The target, an Hpt domain-containing protein from Hymenobacter sp.: MNDTLAKPFDPALLHARLAYFTGRRTRPVAARPAPALPPTSEPQLTSTLTLRPDWQLLEELAGGNDSFIQQIVQTFLNEAPSLEELLGAAFPADADKVAQVAHKLKGQVAYFGVPVLHTQLDELERSARRHDCAPCAPKLLAIRQQLGQLYPQLRARGEF

The starting design, a 63-residue minibinder: MSPELRSLLSMYQNGLRNARRRRRRFERETAGRVSAGTARYYRSLYDALDDPFTTTIREIRAQ

Predicted structure:
Amino acid sequence: MNDTLAKPFDPALLHARLAYFTGRRTRPVAARPAPALPPTSEPQLTSTLTLRPDWQLLEELAGGNDSFIQQIVQTFLNEAPSLEELLGAAFPADADKVAQVAHKLKGQVAYFGVPVLHTQLDELERSARRHDCAPCAPKLLAIRQQLGQLYPQLRARGEF
Amino acid sequence: MSPELRSLLSMYQNGLRNARRRRRRFERETAGRVSAGTARYYRSLYDALDDPFTTTIREIRAQ
Repeated sequence: MNDTLAKPFDPALLHARLAYFTGRRTRPVAARPAPALPPTSEPQLTSTLTLRPDWQLLEELAGGNDSFIQQIVQTFLNEAPSLEELLGAAFPADADKVAQVAHKLKGQVAYFGVPVLHTQLDELERSARRHDCAPCAPKLLAIRQQLGQLYPQLRARGEF
Repeated sequence: MSPELRSLLSMYQNGLRNARRRRRRFERETAGRVSAGTARYYRSLYDALDDPFTTTIREIRAQ
């Protein structure tokens, strides 16, 4: 049953995902930040650059299974920051690595329906596959800014 | 396979089915009605959604 296939084959990633799935209710509630300002501080002038996760998409993918939504959110929070660091370290000199990491990040953000971030990752990946990364520094900056907006919104959701 | 892995597998299989159903609905409702750039974005999005589901399912089954 739980032989050699289960233990040594598991990349640390799958094992971490399983451990989170079984233990997700141990998080302290006090660590959750409360919103300081309600949405009324964002009138119709909410910037089109302000990233918002598409929670309806994730709800539909999960079929209303909140446990799975939390699994997806926590998996992203555990993995994406390391991928972002790898992306920054590879850019611009290691185009093959930039393409590889951008591709992985694109898959990770797809759950959250974030068109601007998704498109910028897709374009960076394509430019890197053509070994044309150097002009993409503004795109990398925008990607990092979008991720910086995404992480706190996902942390707030994962606290519940 | 452990009960925990079986449950996780079921969740990812359902997620894959739901993603593919949503893709089919989008393609039906927008056929010929969206710009080439919009079509490219959604093709890229649904391809990107498919990969993590299929990859995770494969890894769980290999346990």

The site was a largely helical surface. The binder's first helix lay against the target's F21, L61 and F68 and reached its acidic E60, while the second covered the target's A110, Y111 and H118. All structures and binding effects described here were computed, not measured.

## Candidate 1: E4Y

E4Y was predicted to leave binding about the same. The glutamate had only grazed the target's L18, F21 and T22, and tyrosine found no steady partner. The starting design remained the current lead.

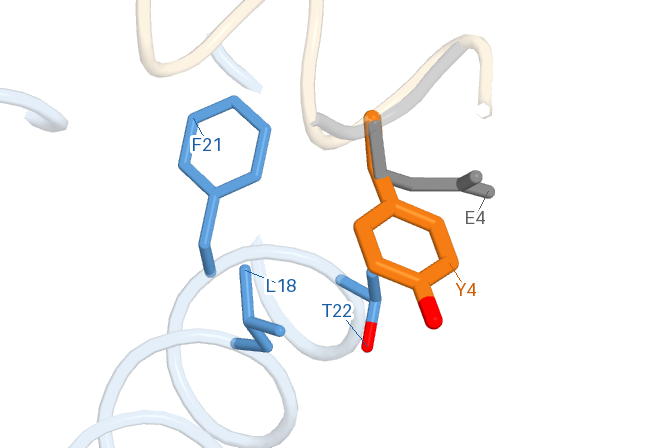
E4Y near the target's L18, F21 and T22, with the old side chain gray, the new one orange and target residues blue. In every panel, a dashed line is a polar contact in that particular model; a bond that most other predictions lack is treated as absent in the text.

## Candidate 2: L49I

L49I was predicted to weaken binding and was dropped. Isoleucine met the same target residues as leucine, L61, A110 and Y111, but the binder's L8 and Y12 lost packing on the target's F21 and I72. Branching nearer the backbone may have seated the binder less well.

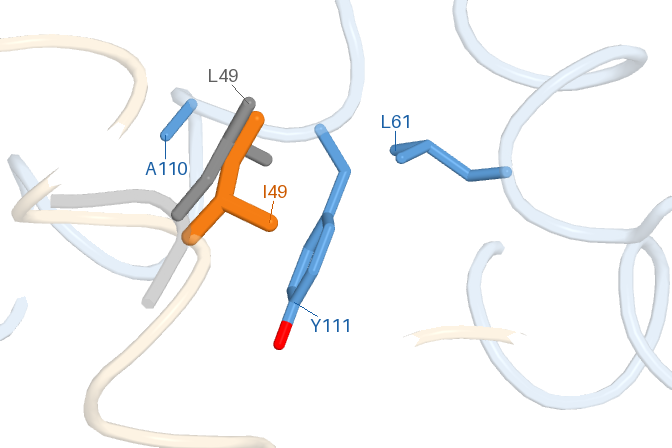
L49I beside the target's L61, A110 and Y111.

## Candidate 3: R22M+A39R

R22M+A39R was expected to enhance affinity and became the current lead. R22 had packed on the target's L57 and formed a salt bridge with E60; methionine instead lay against E60 and L61. Position 39 made no steady contact before or after. The binder shifted, its P52 backbone gaining a hydrogen bond to the target's Y111 while S44 lost one to the target's H118. Neither replacement could be credited alone.

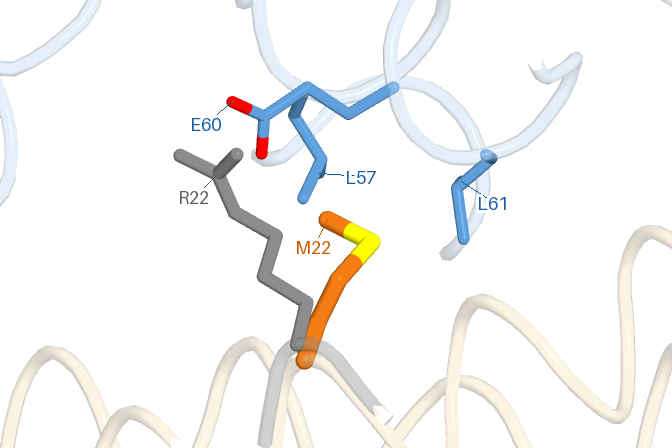
R22M by the target's L57, E60 and L61, with the old binder laid onto the new pose.

## Candidate 4: N14Y+A48T

N14Y+A48T was predicted to bind far more weakly, and both were discarded. Position 14 went from brushing the target's L61 to brushing A62 and G63. Threonine kept alanine's contact with the target's H118 and added K106 and A110, but the binder moved and lost its hydrogen bond to Y111. Extra bulk at 48 may have displaced it, although N14Y could also have contributed.

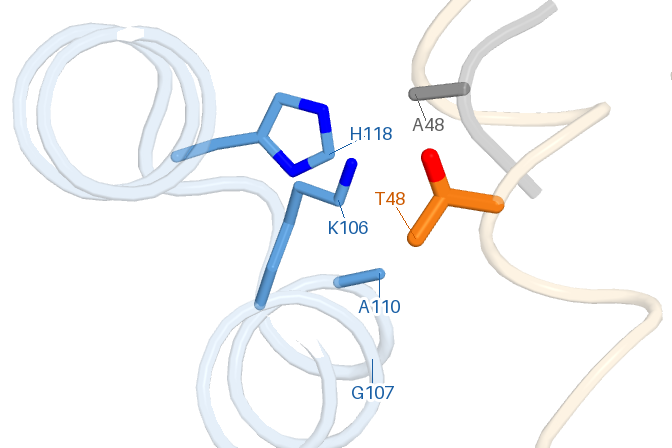
A48T among the target's K106, G107, A110 and H118.

## Candidate 5: F53M

F53M was predicted to strengthen binding and was carried forward. Phenylalanine had packed against the target's L61, F68 and Y111, which methionine touched only lightly. The pose shifted, restoring contacts from the binder's Y41 and S44 to the target's H118, though other packing was lost. A slimmer, flexible side chain perhaps let the second helix settle better.

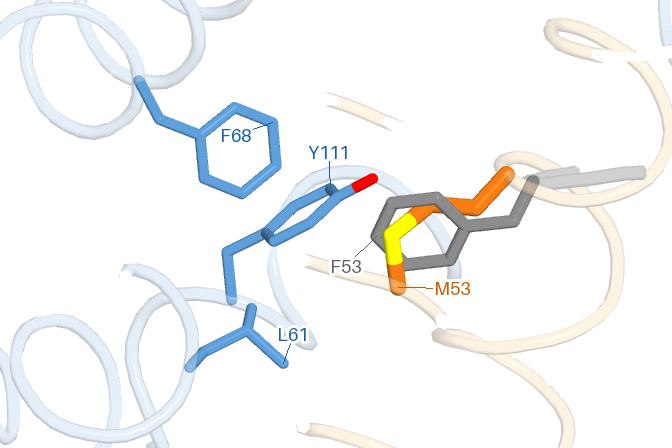
F53M by the target's L61, F68 and Y111, with the old binder laid onto the new pose.

## Candidate 6: P52D

With P52D, the binder was predicted to bind more tightly, making this the current lead. Proline by then had no steady contact. Aspartate formed a salt bridge with the target's K104, packed against G107 and Y111, and hydrogen-bonded to Y111. The binder's neighboring D51 also gained a hydrogen bond to the target's H103. A carboxylate probably suited this patch of positive charge and hydrogen-bond donors.

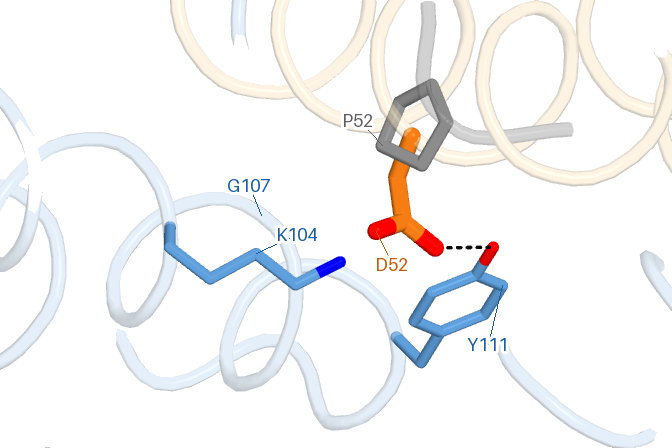
P52D facing the target's K104, G107 and Y111.

## Candidate 7: M22R

Reverting with M22R made little difference to predicted affinity, so methionine stayed. Arginine traded packing on the target's E60 and L61 for its former L57 contact and E60 salt bridge. The two seemed interchangeable here, casting doubt on methionine as the source of candidate 3's gain.

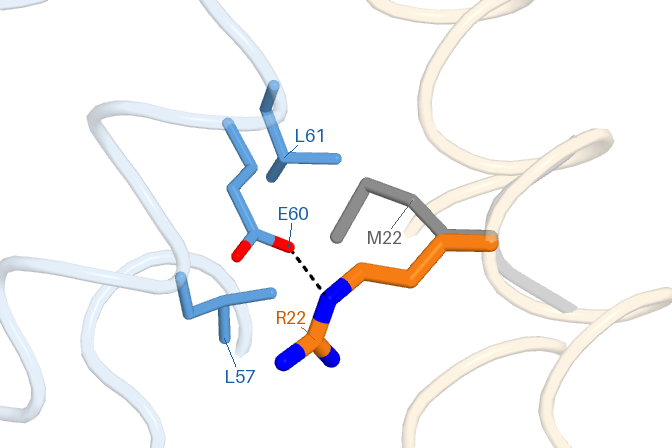
M22R beside the target's L57, E60 and L61.

## Candidate 8: N14Q

N14Q was expected to leave affinity essentially unchanged and was not kept. Asparagine had skimmed the target's L61, and the longer amide held no steady contact, so little seemed to be at stake.

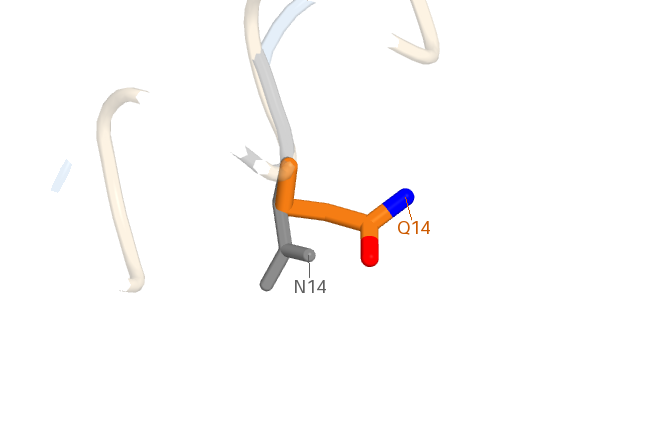
N14Q, with no target residue close enough to draw.

## Candidate 9: L5K

L5K had no clear effect on predicted binding, and leucine was retained. Both side chains only grazed the target's L18, suggesting that this position was too peripheral to require a hydrophobic residue.

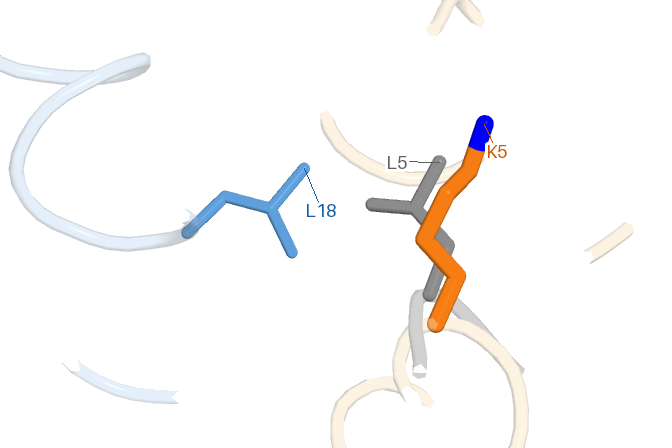
L5K near the target's L18.

## Candidate 10: M11K

Predicted binding held roughly level with M11K, which was not adopted. Methionine had packed on the target's F21, S67, F68 and Q71. Lysine kept F68 and hydrogen-bonded to S67, perhaps offsetting the lost packing.

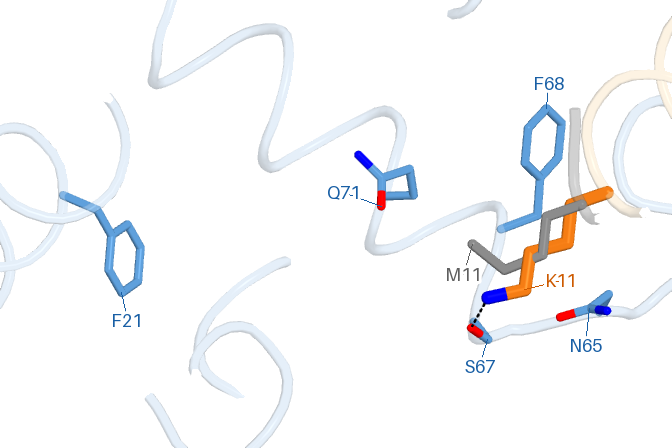
M11K among the target's F21, S67, F68 and Q71.

## Candidate 11: D52E

D52E was predicted to bind about as tightly as the current lead, which stood. Glutamate reproduced aspartate's salt bridge to the target's K104, packing on G107 and Y111, and hydrogen bond to Y111. The carboxylate apparently mattered more than its reach.

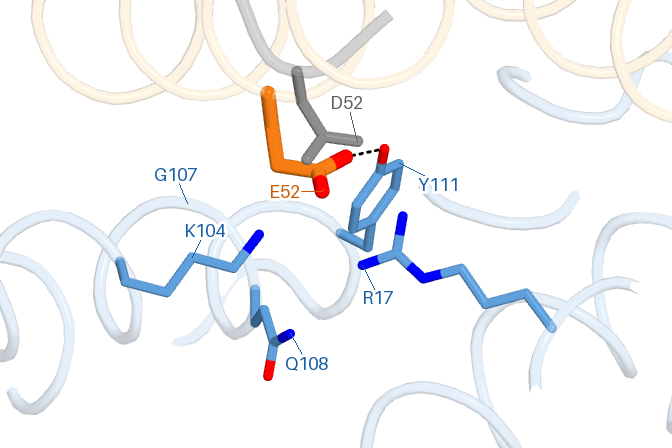
D52E facing the target's K104, G107 and Y111.

## Candidate 12: L49Y

L49Y was expected to reduce affinity sharply and was dropped. Leucine had nestled among the target's L61, A110 and Y111; tyrosine ended up against K7 and P11, with the binder in a different pose. The large, polar-tipped ring presumably could not fit leucine's niche.

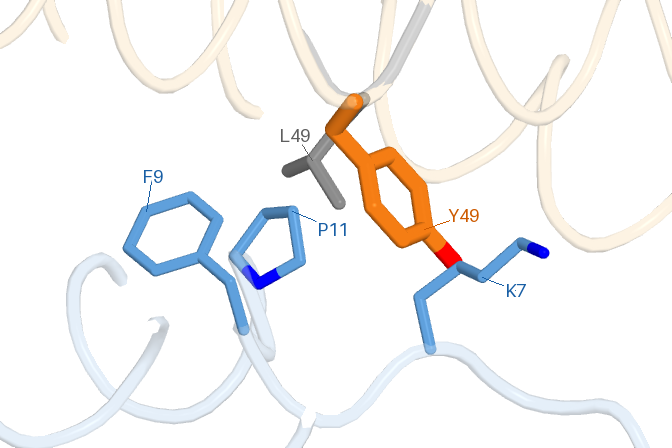
L49Y by the target's K7, F9 and P11, with the old binder laid onto the new pose.

## Candidate 13: E59V

E59V left predicted affinity about where it was, and glutamate stayed. Neither residue made steady contact with the target, which probably explained the tolerance for losing a charge.

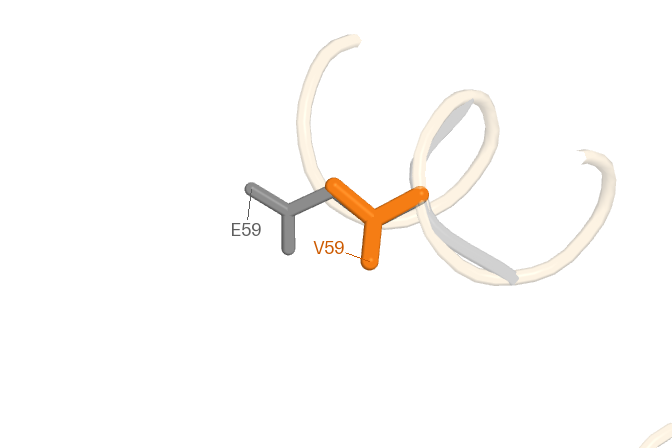
E59V, with the old binder laid onto the new pose and no target residue close enough to draw.

## Candidate 14: Y41W

Y41W was predicted neither to strengthen nor to weaken binding appreciably, and was set aside. Tryptophan kept tyrosine's packing on the target's P115 and H118 and extended to G113. Tyrosine apparently already covered the useful surface.

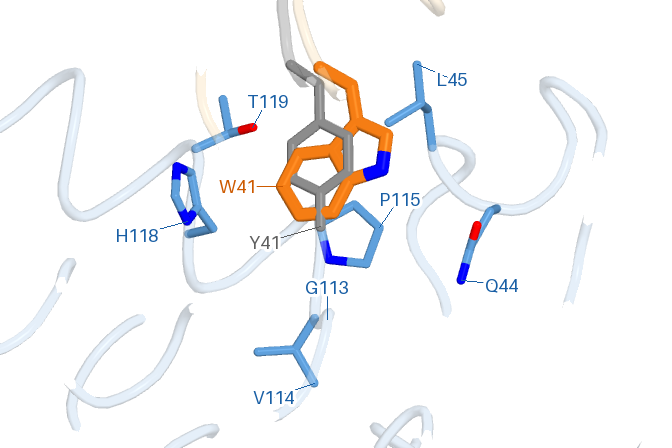
Y41W against the target's G113, P115 and H118.

## Candidate 15: L5N+L49H

L5N+L49H was predicted to weaken binding greatly, and neither was kept. Asparagine lost leucine's faint contact with the target's L18. In a different pose, histidine had left the target's L61, A110 and Y111 and merely brushed H103. Since position 5 had tolerated lysine, the polar ring at 49 was the likelier cause, though it was not tested alone.

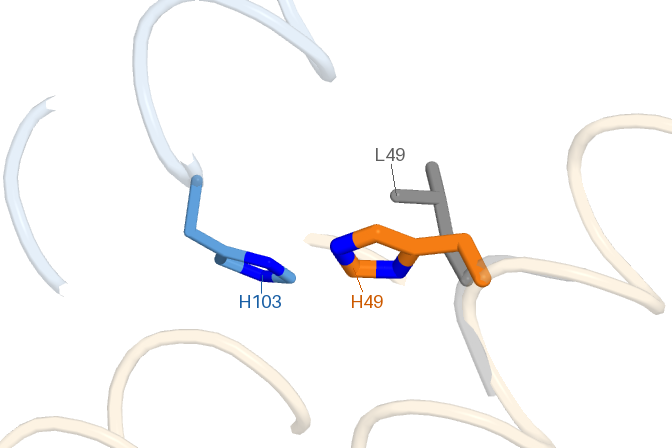
L49H near the target's H103, with the old binder laid onto the new pose.

## Candidate 16: G15S

With G15S, expected affinity stayed much the same, and glycine remained. It had lightly touched the target's L61 and F68; serine hydrogen-bonded to the L61 backbone and packed on F68. The binder's Y12 lost contact with the target's Q71, possibly cancelling any benefit.

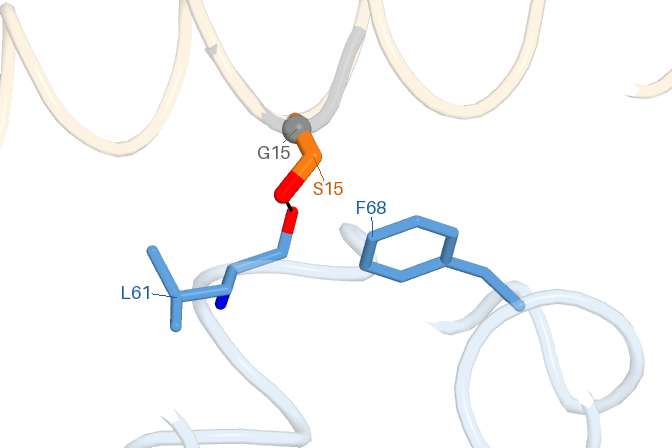
G15S by the target's L61 and F68, with the old binder laid onto the new pose.

## Candidate 17: N18P+A48Y

N18P+A48Y was expected to reduce affinity severely and was discarded. Proline still packed on the target's L61 but lacked asparagine's hydrogen bond to its backbone. Alanine had touched the target's K106, whereas tyrosine spread across G107, Q108, A110 and Y111. The binder's L49 lost the target's A110, and D51 lost its bond to H103. A helix strained by proline, crowding by tyrosine, or both could have been responsible.

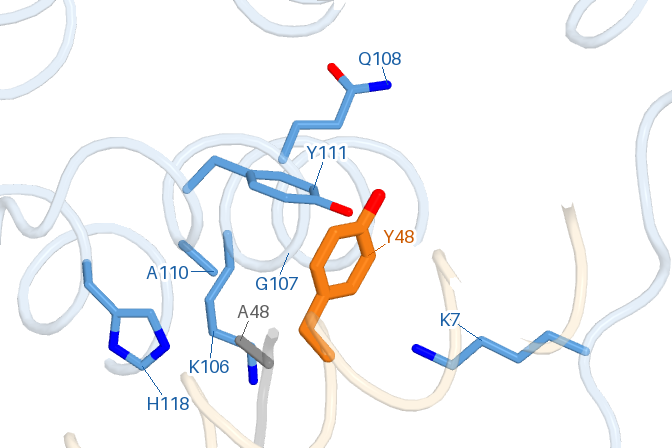
A48Y among the target's K106, G107, Q108, A110 and Y111.

## Candidate 18: E4M

E4M produced no clear change in predicted binding and was not retained. Glutamate had rested on the target's T22, while methionine, like tyrosine earlier, found no steady contact. This edge seemed to offer little to a more hydrophobic side chain.

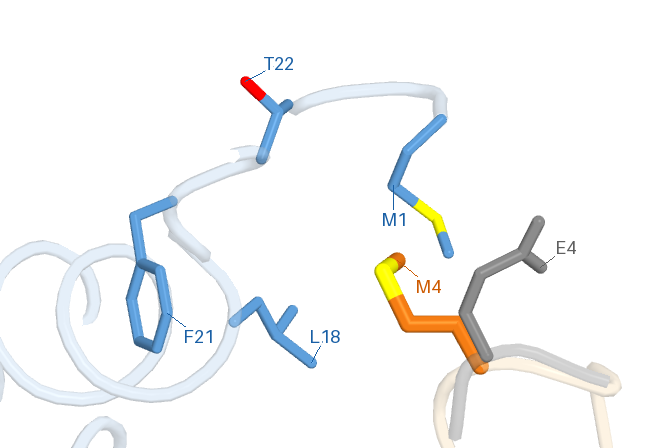
E4M near the target's L18, F21 and T22.

## The resulting design

Candidate 6 was the best overall, carrying R22M+A39R+F53M+P52D. It was predicted to bind far more tightly than the starting design, with a confidently modelled interface.

Its sequence: MSPELRSLLSMYQNGLRNARRMRRRFERETAGRVSAGTRRYYRSLYDALDDDMTTTIREIRAQ

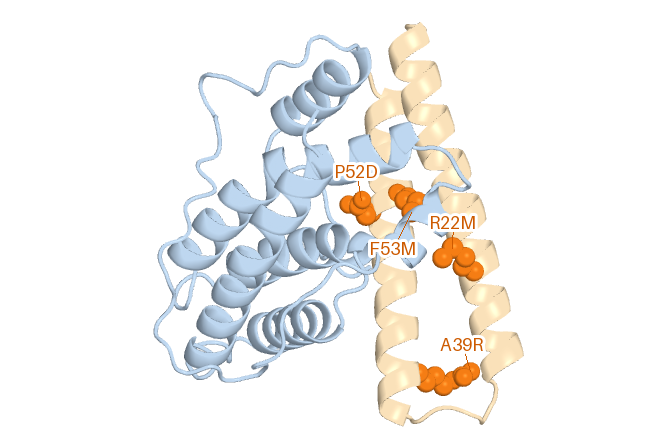
The final complex, with the target pale blue, the binder pale orange and side chains differing from the start as orange spheres.

## What the target wants

The predictions favored a close fit around binder positions 49 to 53. Leucine suited position 49, against the target's L61, A110 and Y111, better than isoleucine and far better than tyrosine. Position 52 favored aspartate or glutamate facing the target's K104 and Y111, and 53 preferred flexible methionine to phenylalanine.

Around that center, the binder's M11 and Y12 covered the target's F68 region, N18 hydrogen-bonded to the L61 backbone, R25 paired with E60, and Y41 and S44 engaged H118. Position 11 also accepted lysine, 22 either methionine or arginine, and 41 either tyrosine or tryptophan. Single replacements at 4, 5, 14, 15 and 59 made little predicted difference.

The predictions argued against rings at 49 and, less certainly because these came only in pairs, against enlarging A48 or placing proline at 18. Added contacts alone did not reliably improve predicted affinity.